# Fitting a nanobody to a TusA family sulfurtransferase

This site on a bacterial TusA family sulfurtransferase posed a mixed chemical problem. Nonpolar side chains on a loop and nearby helices lay among basic and acidic ones, so a binder had to cover greasy surface without stranding charges away from water.

Target sequence: MRKTLDCTGLQCPLPVAKTSMALRRLEPGDELEVVCTDPGSLSDIPTLAEDLGHTVVSATDEGDRQVFVIRVAG

Starting nanobody (VHH): QVQLVESGGGLVQAGGSLRLSCAASGAGAPQVASTWFRQAPGKEREFVAAVLWFNDFKTYLPSVKGRFTISRDNAKNTVYLQMSSLKPEDTAVYYCGGLFEDEEDEDEYEYYWGQGTQVTVSS

Computed backbone of the complex, before any changes:
């Protein structure tokens, strides 16, 4: 199962806070797609996911937005 | 109603240290994150540091990483920003921010901000 979290237009700490909360509500093997526009998210989202023990499936910098996919650890 | 009160600002020479404090009161819902922002004259408000409450994840503005440390004392409902190796470009009004769950909708959040405390770093 993959769920999308829209963090466009949000600045720190909202993307990391919302991502943390969303990951808590998912089950092992689920995926969370996070879409951000704040440049700090390029570092913060992957770092958060790895610190929580999850897998960063992809991290894409599209210039005007960043898209991350995180798989919840089982 | 949540109230955030900052203290600890002042005038300090370059290379010096200050510790800012932010005490929270009046919360009716769980706190999600604590933040520090700053605003220098003629500039937009700039994120400085944040800590997430339930997992203690911390993030910093790159230019202050290694010099500033955000921490909290849950017993006192207080968040700190320890600033060291201060530079003139750190001169700004520093604001404490709090992100809380909405009392009526736990999927929504409410922001609260303090009054700001002036930090001036002289060369």
């Amino acid at each position: 199962m993959r769920k999308t979290l829209d963090c466009t237009g949000l600045q720190c700490p909202l993307p990391v806070a919302k991502t943390s909360m969303a990951l808590r509500r998912l089950e092992p093997g689920d995926e969370l797609e996070v879409v951000c526009t704040d440049p700090g998210s390029l570092s913060d989202i992957p770092t958060l996911a790895e610190d929580l023990g999850h897998t960063v499936v992809s991290a894409t910098d599209e210039g005007d937005r960043q898209v991350f996919v995180i798989r919840v650890a089982g | 109603q949540v109230q955030l009160v900052e203290s600890g600002g002042g005038l300090v020479q370059a290379g010096g240290s200050l510790r800012l404090s932010c005490a929270a009161s009046g919360a009716g819902a769980p706190q999600v994150a604590s933040t520090w922002f700053r605003q220098a004259p003629g500039k937009e408000r700039e994120f400085v540091a944040a800590v997430l409450w339930f997992n203690d994840f911390k993030t910093y503005l790159p230019s202050v990483k290694g010099r500033f440390t955000i921490s909290r004392d849950n017993a006192k409902n207080t968040v700190y920003l320890q600033m060291s190796s201060l530079k003139p470009e750190d001169t700004a009004v520093y604001y404490c921010g709090g992100l809380f769950e909405d009392e009526e909708d736990e999927d929504e959040y409410e922001y609260y901000w303090g009054q700001g405390t002036q930090v001036t770093v002289s060369s």

All structures and binding effects described here were predicted by computation, and none was measured. Residues are numbered sequentially along each chain, not by an antibody scheme. Mutations were always in the binder, and each variant was compared with the working design, the best one up to that point.

## Around target P13 and D44

The first variant was E101P/Y111F, in the binding loop CDR3, where E101 grazed target M21 and Y111 rested on target L14. Introducing the pair left predicted affinity about unchanged. P101 had no stable partner, and F111 lay against target P13, which gained binder A33 and lost binder A50. This looked like an even exchange of contacts, and the starting design was kept.

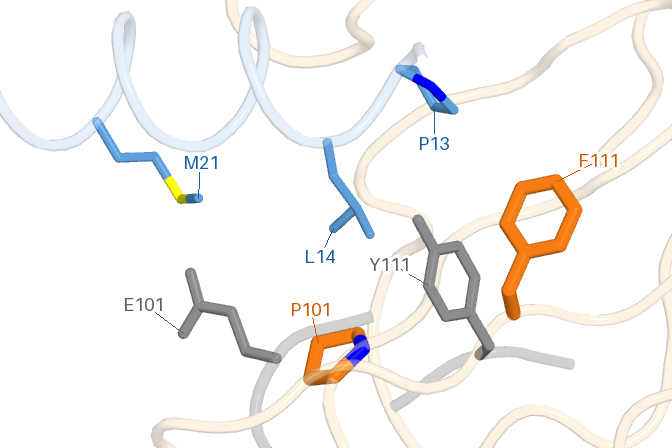
Y111F/E101P near target P13, L14 and M21, with old side chains in gray, new ones in orange and target residues in blue. Throughout, dashed lines are the polar contacts of just the one model drawn; the text follows the consensus of the predictions, so the two can differ.

T59N/E101M replaced a CDR2 threonine that hydrogen bonded to target D44, along with the glutamate near target M21. With these mutations, the binder ended up binding worse in the model. N59 kept the hydrogen bond, but M101 found no lasting contact, and binder A50 and Y111 left target P13 and L14, respectively. That lost packing may explain the decline.

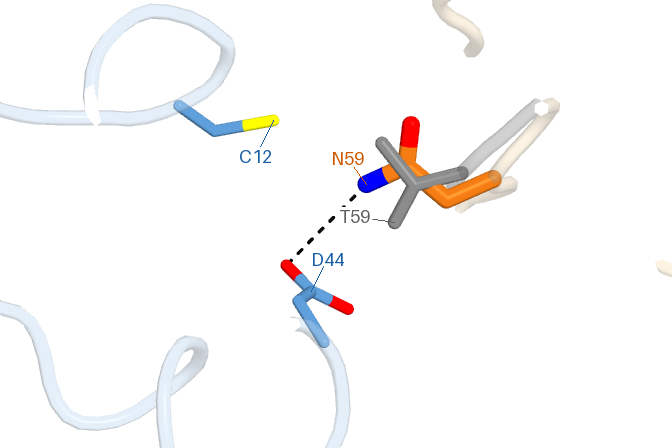
T59N beside target C12 and D44.

## The helix bearing target M21, R24 and R25

In N55Y/E101L, the old asparagine touched target L52 and the glutamate just reached target M21. The pair had no appreciable effect on predicted binding and was not kept. Y55 spread over target S20, R24 and L52, and L101 met target M21. Binder F54 and Y111 lost their contacts with target S20 and L14, possibly offsetting the gains.

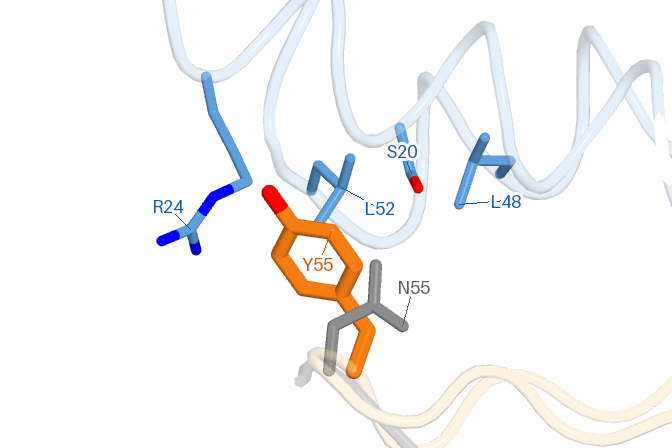
N55Y with target S20, R24, L48 and L52.

P30R/F54Y changed a CDR1 proline with no stable contact and a CDR2 ring lying against target S20, M21 and R24. Carrying both, the binder was improved in predicted binding and became the working design. R30 had no steady partner, and Y54 retained only target R24. Elsewhere, binder F47 reached target P13 and binder E101 formed a salt bridge with target R25, so the benefit may have been indirect. Neither mutation could be credited alone.

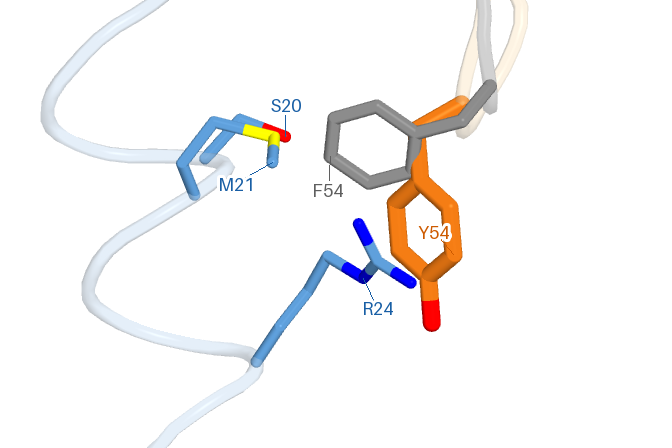
F54Y with target S20, M21 and R24.

D107Q/Y109I altered CDR3. D107 had a salt bridge with target R25 and a backbone hydrogen bond to target K18, while Y109 lay on target L14 and K18. With these mutations built in, the target was predicted to find the binder a tighter partner, and both were carried forward. Q107 kept the backbone bond without the salt bridge, and I109 nestled among target L14, A17, K18 and M21. The branched aliphatic side chain plausibly fitted this helical surface better than a flat ring.

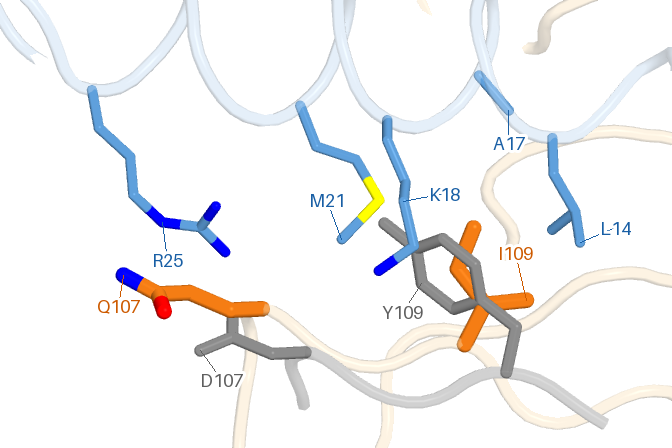
Y109I/D107Q among target L14, A17, K18, M21 and R25.

## CDR2 and its neighbors across the site

F57Y/T59Y changed a ring that covered target V16, D44, T47, L48 and D51, and the threonine bonded to target D44. Introducing the tyrosines greatly decreased computed affinity. Y57 hydrogen bonded to target D51 but left D44 and T47, while Y59 lay on target C12, P13 and V16 with no bond to D44. New hydrogen bonds must repay the cost of shedding water, and here they apparently did not make up for the lost fit.

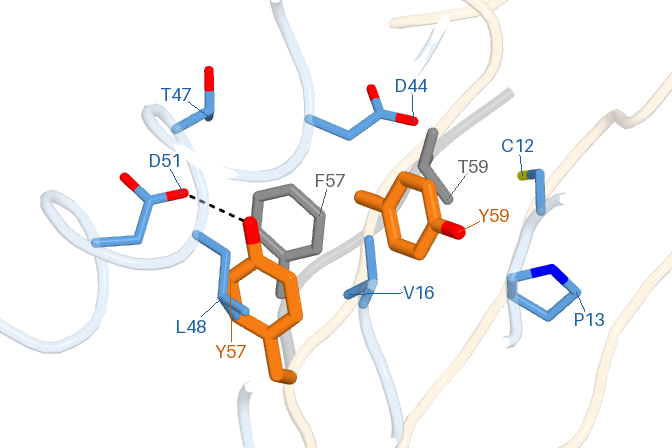
F57Y/T59Y with target C12, P13, V16, D44, T47, L48 and D51.

Before R30K/L52Y, binder R30 had no lasting contact, and binder L52 sat against target V16, A17 and L48. This variant ended up a poorer binder in the prediction. K30 came close to the like charge of target R24, Y52 exchanged target L48 for P13, and binder T59 lost its bond to target D44. Repulsion, crowding or both could have been responsible.

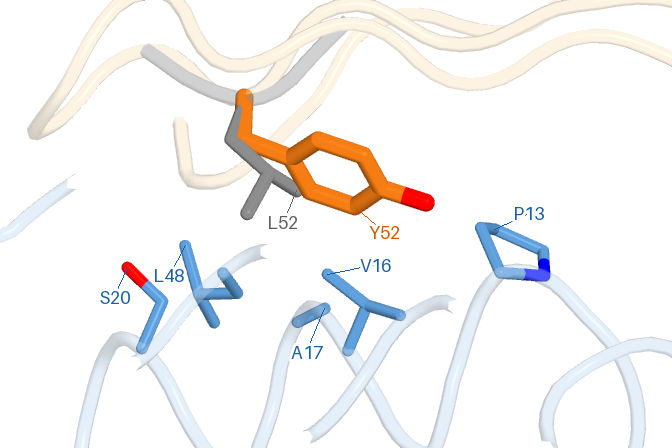
Binder L52Y with target P13, V16, A17, S20 and L48.

D56G/Q107D removed a CDR2 aspartate with no stable partner and reverted the CDR3 glutamine that had a backbone bond to target K18. The pair made little difference to modelled binding and was set aside. D107 kept that bond and regained the salt bridge with target R25. The charge pair seemed to add little, as often happens when water competes for both partners.

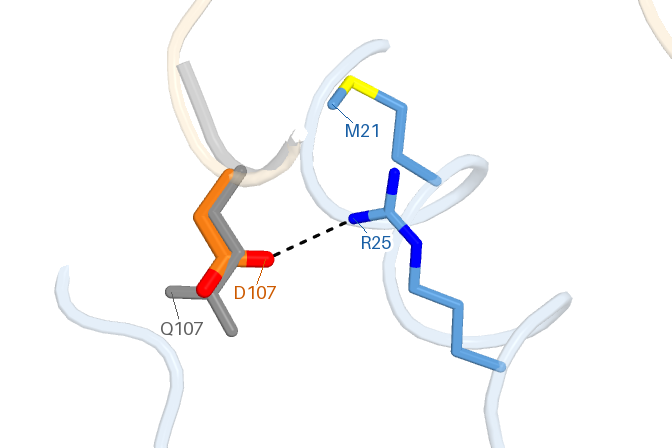
Q107D near target M21 and R25.

N55A/L99Y shortened a residue touching target L52 and enlarged a CDR3 residue touching target P13. Carrying it, the binder was severely impaired in predicted binding relative to the working design. A55 still reached target L52, while Y99 settled on target L14. Binder framework residues F37 and F47 came off target P13, and binder T59 lost its bond to target D44, suggesting that the binder sat differently on the site.

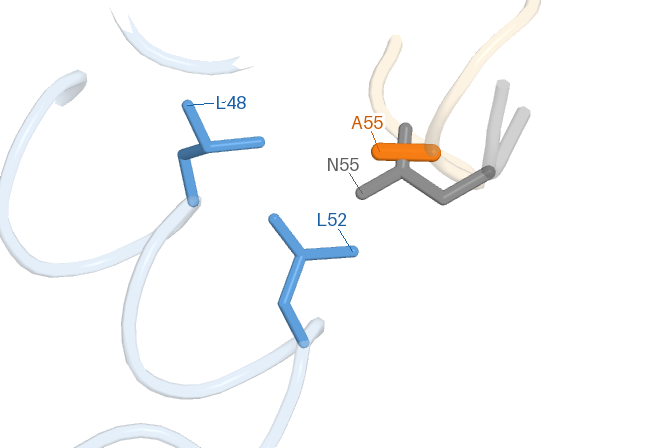
N55A beside target L48 and L52.

A50Y/F57K replaced a small residue on target P13 and the ring spanning target V16, D44, T47, L48 and D51. With this pair in place, the target was expected to find the binder a far looser partner. Y50 reached target C12, P13, V16 and D44, but K57 touched only target T47 and D51, without a salt bridge. Lost nonpolar cover probably hurt, as did the renewed loss of the framework contacts with target P13 and of binder T59's hydrogen bond.

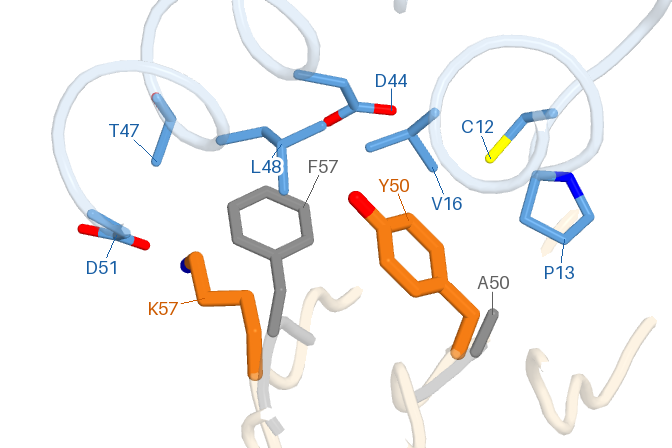
F57K/A50Y with target C12, P13, V16, D44, T47, L48 and D51.

## The basic edge at target K18, R24 and R25

Y54H/E106P changed a tyrosine resting on target R24 and a glutamate with both a salt bridge and a backbone hydrogen bond to target R25. Introducing the pair increased predicted affinity, and it joined the working design. H54 stayed against target R24 and added a hydrogen bond to it, whereas P106 only brushed target M21 and R25. Neutral histidine can accept a hydrogen bond from arginine, and proline can stiffen a loop, so either might have helped.

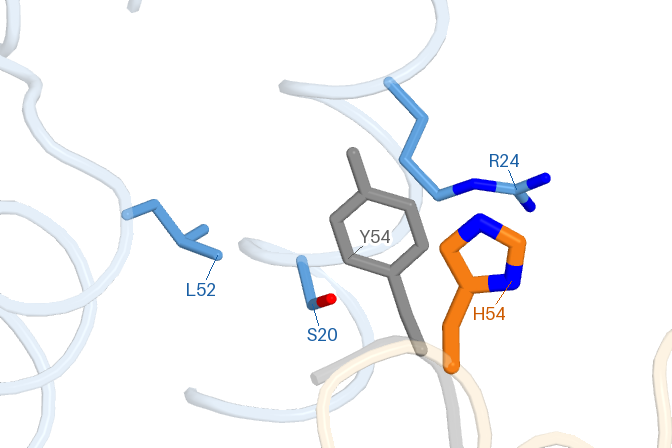
Y54H with target S20, R24 and L52.

Q31R/Q107D replaced a CDR1 glutamine with no steady contact and the glutamine with a backbone bond to target K18. Here the binder ended up binding about as well as before in the model, and the working design stood. R31 found no partner, and D107 traded the backbone bond for a salt bridge with target R25, apparently an even swap.

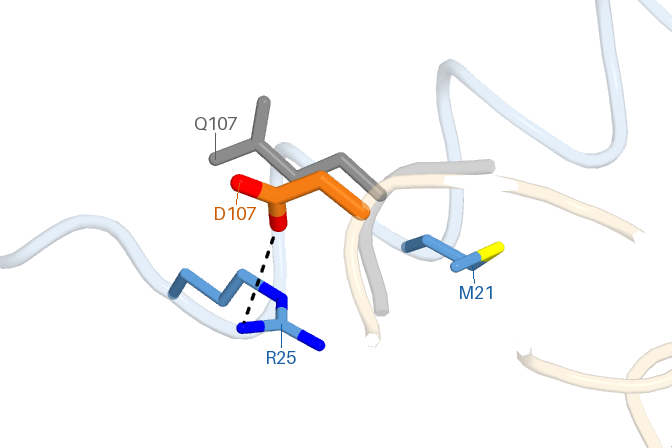
Q107D alongside target M21 and R25.

A33M/Q107D made the same change near target K18 and enlarged a CDR1 alanine that had no stable contact. The combination weakened predicted binding. D107 held both the backbone bond and the salt bridge, and M33 reached target P13, V16 and A17. However, binder L52 left target A17, and binder N55 lost a hydrogen bond to target S20. Since Q107D had been tolerated in other pairs, crowding by methionine seemed the likelier cause.

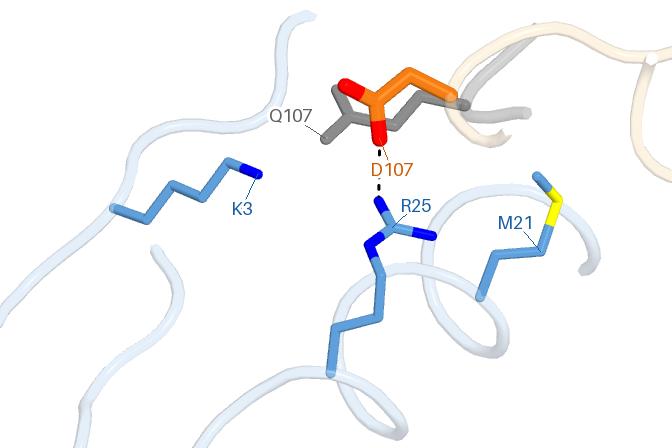
Q107D with target K3, M21 and R25.

## CDR3 and CDR2 along the target helices

In L99Y/E101D, the old leucine lightly touched target P13, L14 and A17, and the glutamate grazed target M21. Carrying these mutations, the binder was greatly impaired in computed binding. Y99 pressed on target P13 and L14, while D101 stayed marginal. Binder F37 and Y111 lost those same target residues, and binder E108 lost its salt bridge with target K18. Both variants containing L99Y fell sharply, suggesting that the ring displaced useful neighbors.

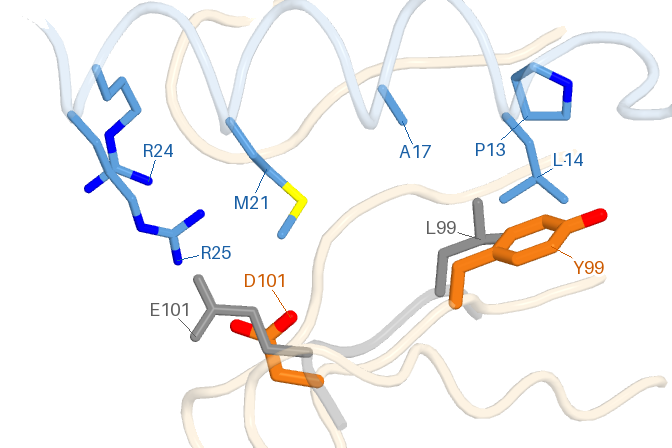
L99Y/E101D with target P13, L14, A17, M21, R24 and R25.

T59G/E108A trimmed the side chains that hydrogen bonded to target D44 and paired with target K18. Once they were trimmed, the target was predicted to find the binder a much looser partner. Neither G59 nor A108 held a contact, and nothing else changed at the interface. At least one of those interactions probably mattered, although glycine may also have loosened the backbone.

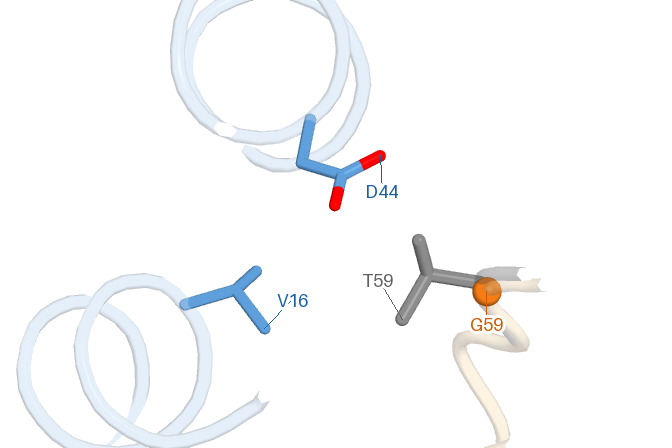
T59G beside target V16 and D44.

N55F/I109M replaced an asparagine that bonded to target S20 and touched target L52, and an isoleucine on target L14, K18 and M21. Introducing them sharply decreased modelled affinity. F55 covered target S20, R24 and L52 without the hydrogen bond, and M109 exchanged target L14 for A17. Binder F37 also left target P13, and binder E108 lost its salt bridge. Shape and polar pairing seemed to count for more than added nonpolar surface.

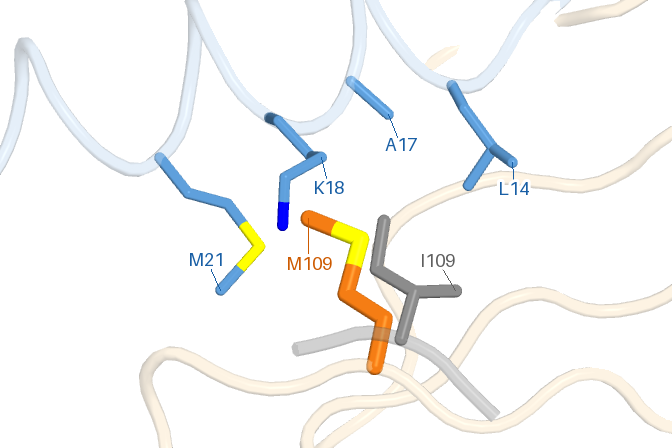
I109M among target L14, A17, K18 and M21.

## Target R24 and the P13–L14 patch

H54I/Y111N removed the histidine bonded to target R24 and the ring on target L14. With this pair, the binder ended up with weaker predicted binding. I54 touched target R24 but could not hydrogen bond, N111 had no stable partner, and binder E108 again lost target K18. Either mutation could have contributed, though Y111 had left target L14 in an earlier variant without a net penalty.

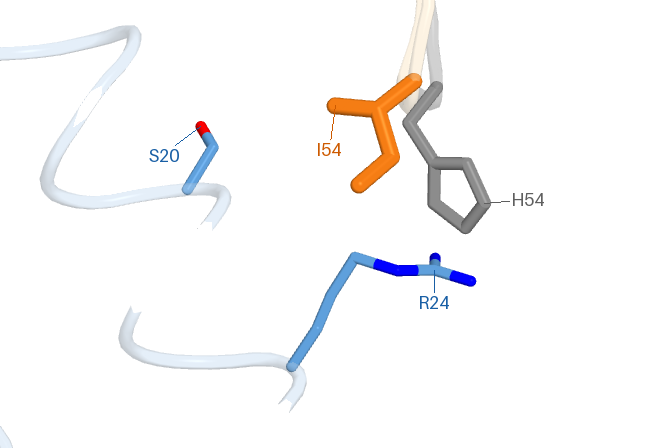
H54I beside target S20 and R24.

T35V/H54Y changed a CDR1 threonine that skimmed target P13 and the same histidine at target R24. The pair weakened computed binding. V35 made firmer contact with target P13, and Y54 lay on target R24 without a hydrogen bond. This was consistent with a useful histidine bond, although a cost from valine could not be excluded.

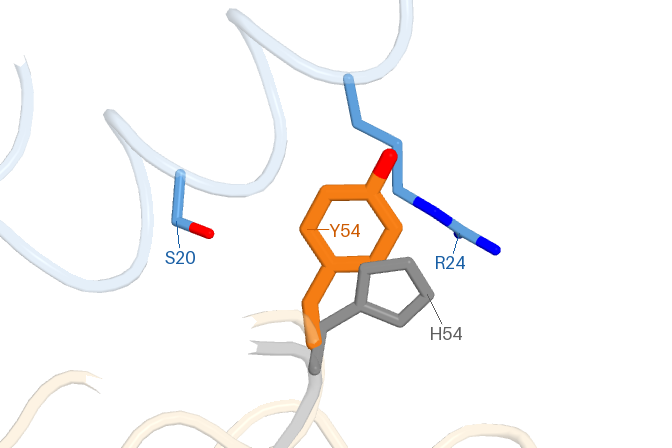
H54Y beside target S20 and R24.

## The interface as a whole

The best design carried P30R/F54H/E106P/D107Q/Y109I. It was predicted to bind far better than the starting nanobody, and its interface was modelled with confidence.

Its sequence: QVQLVESGGGLVQAGGSLRLSCAASGAGARQVASTWFRQAPGKEREFVAAVLWHNDFKTYLPSVKGRFTISRDNAKNTVYLQMSSLKPEDTAVYYCGGLFEDEEDPQEIEYYWGQGTQVTVSS

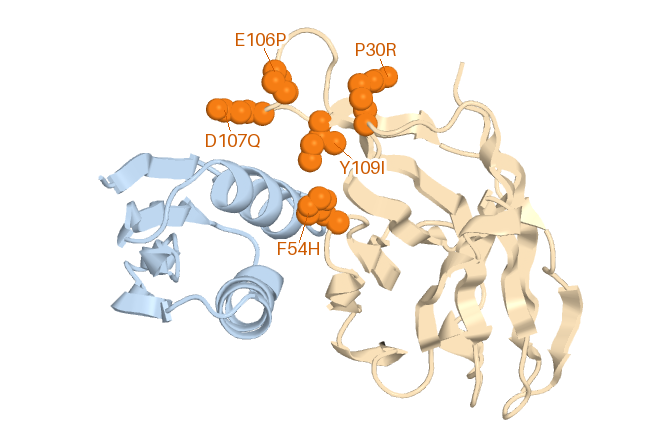
The whole final complex, with the target in pale blue, the binder in pale orange and side chains that differ from the start as orange spheres.

The predictions favored a closely fitted nonpolar center. Binder F37, F47 and a small A50 surrounded target P13, while binder L52 and F57 together covered target V16, A17, T47 and L48. A branched aliphatic residue at binder position 109 suited target L14, K18 and M21, with binder Y111 also resting on L14.

Around that center, they favored specific polar partners: binder H54 for target R24, binder N55 for target S20, binder T59 for target D44 and binder E108 for target K18. Salt bridges to target R25 appeared dispensable. Because mutations came in pairs, these assignments remained inferences.

The predictions disfavored variants with larger side chains at binder positions 33, 50, 52, 59 or 99, or with tyrosine or lysine in place of F57. The larger residues often made contacts of their own while established ones disappeared, particularly the framework packing on target P13 and the hydrogen bond to target D44.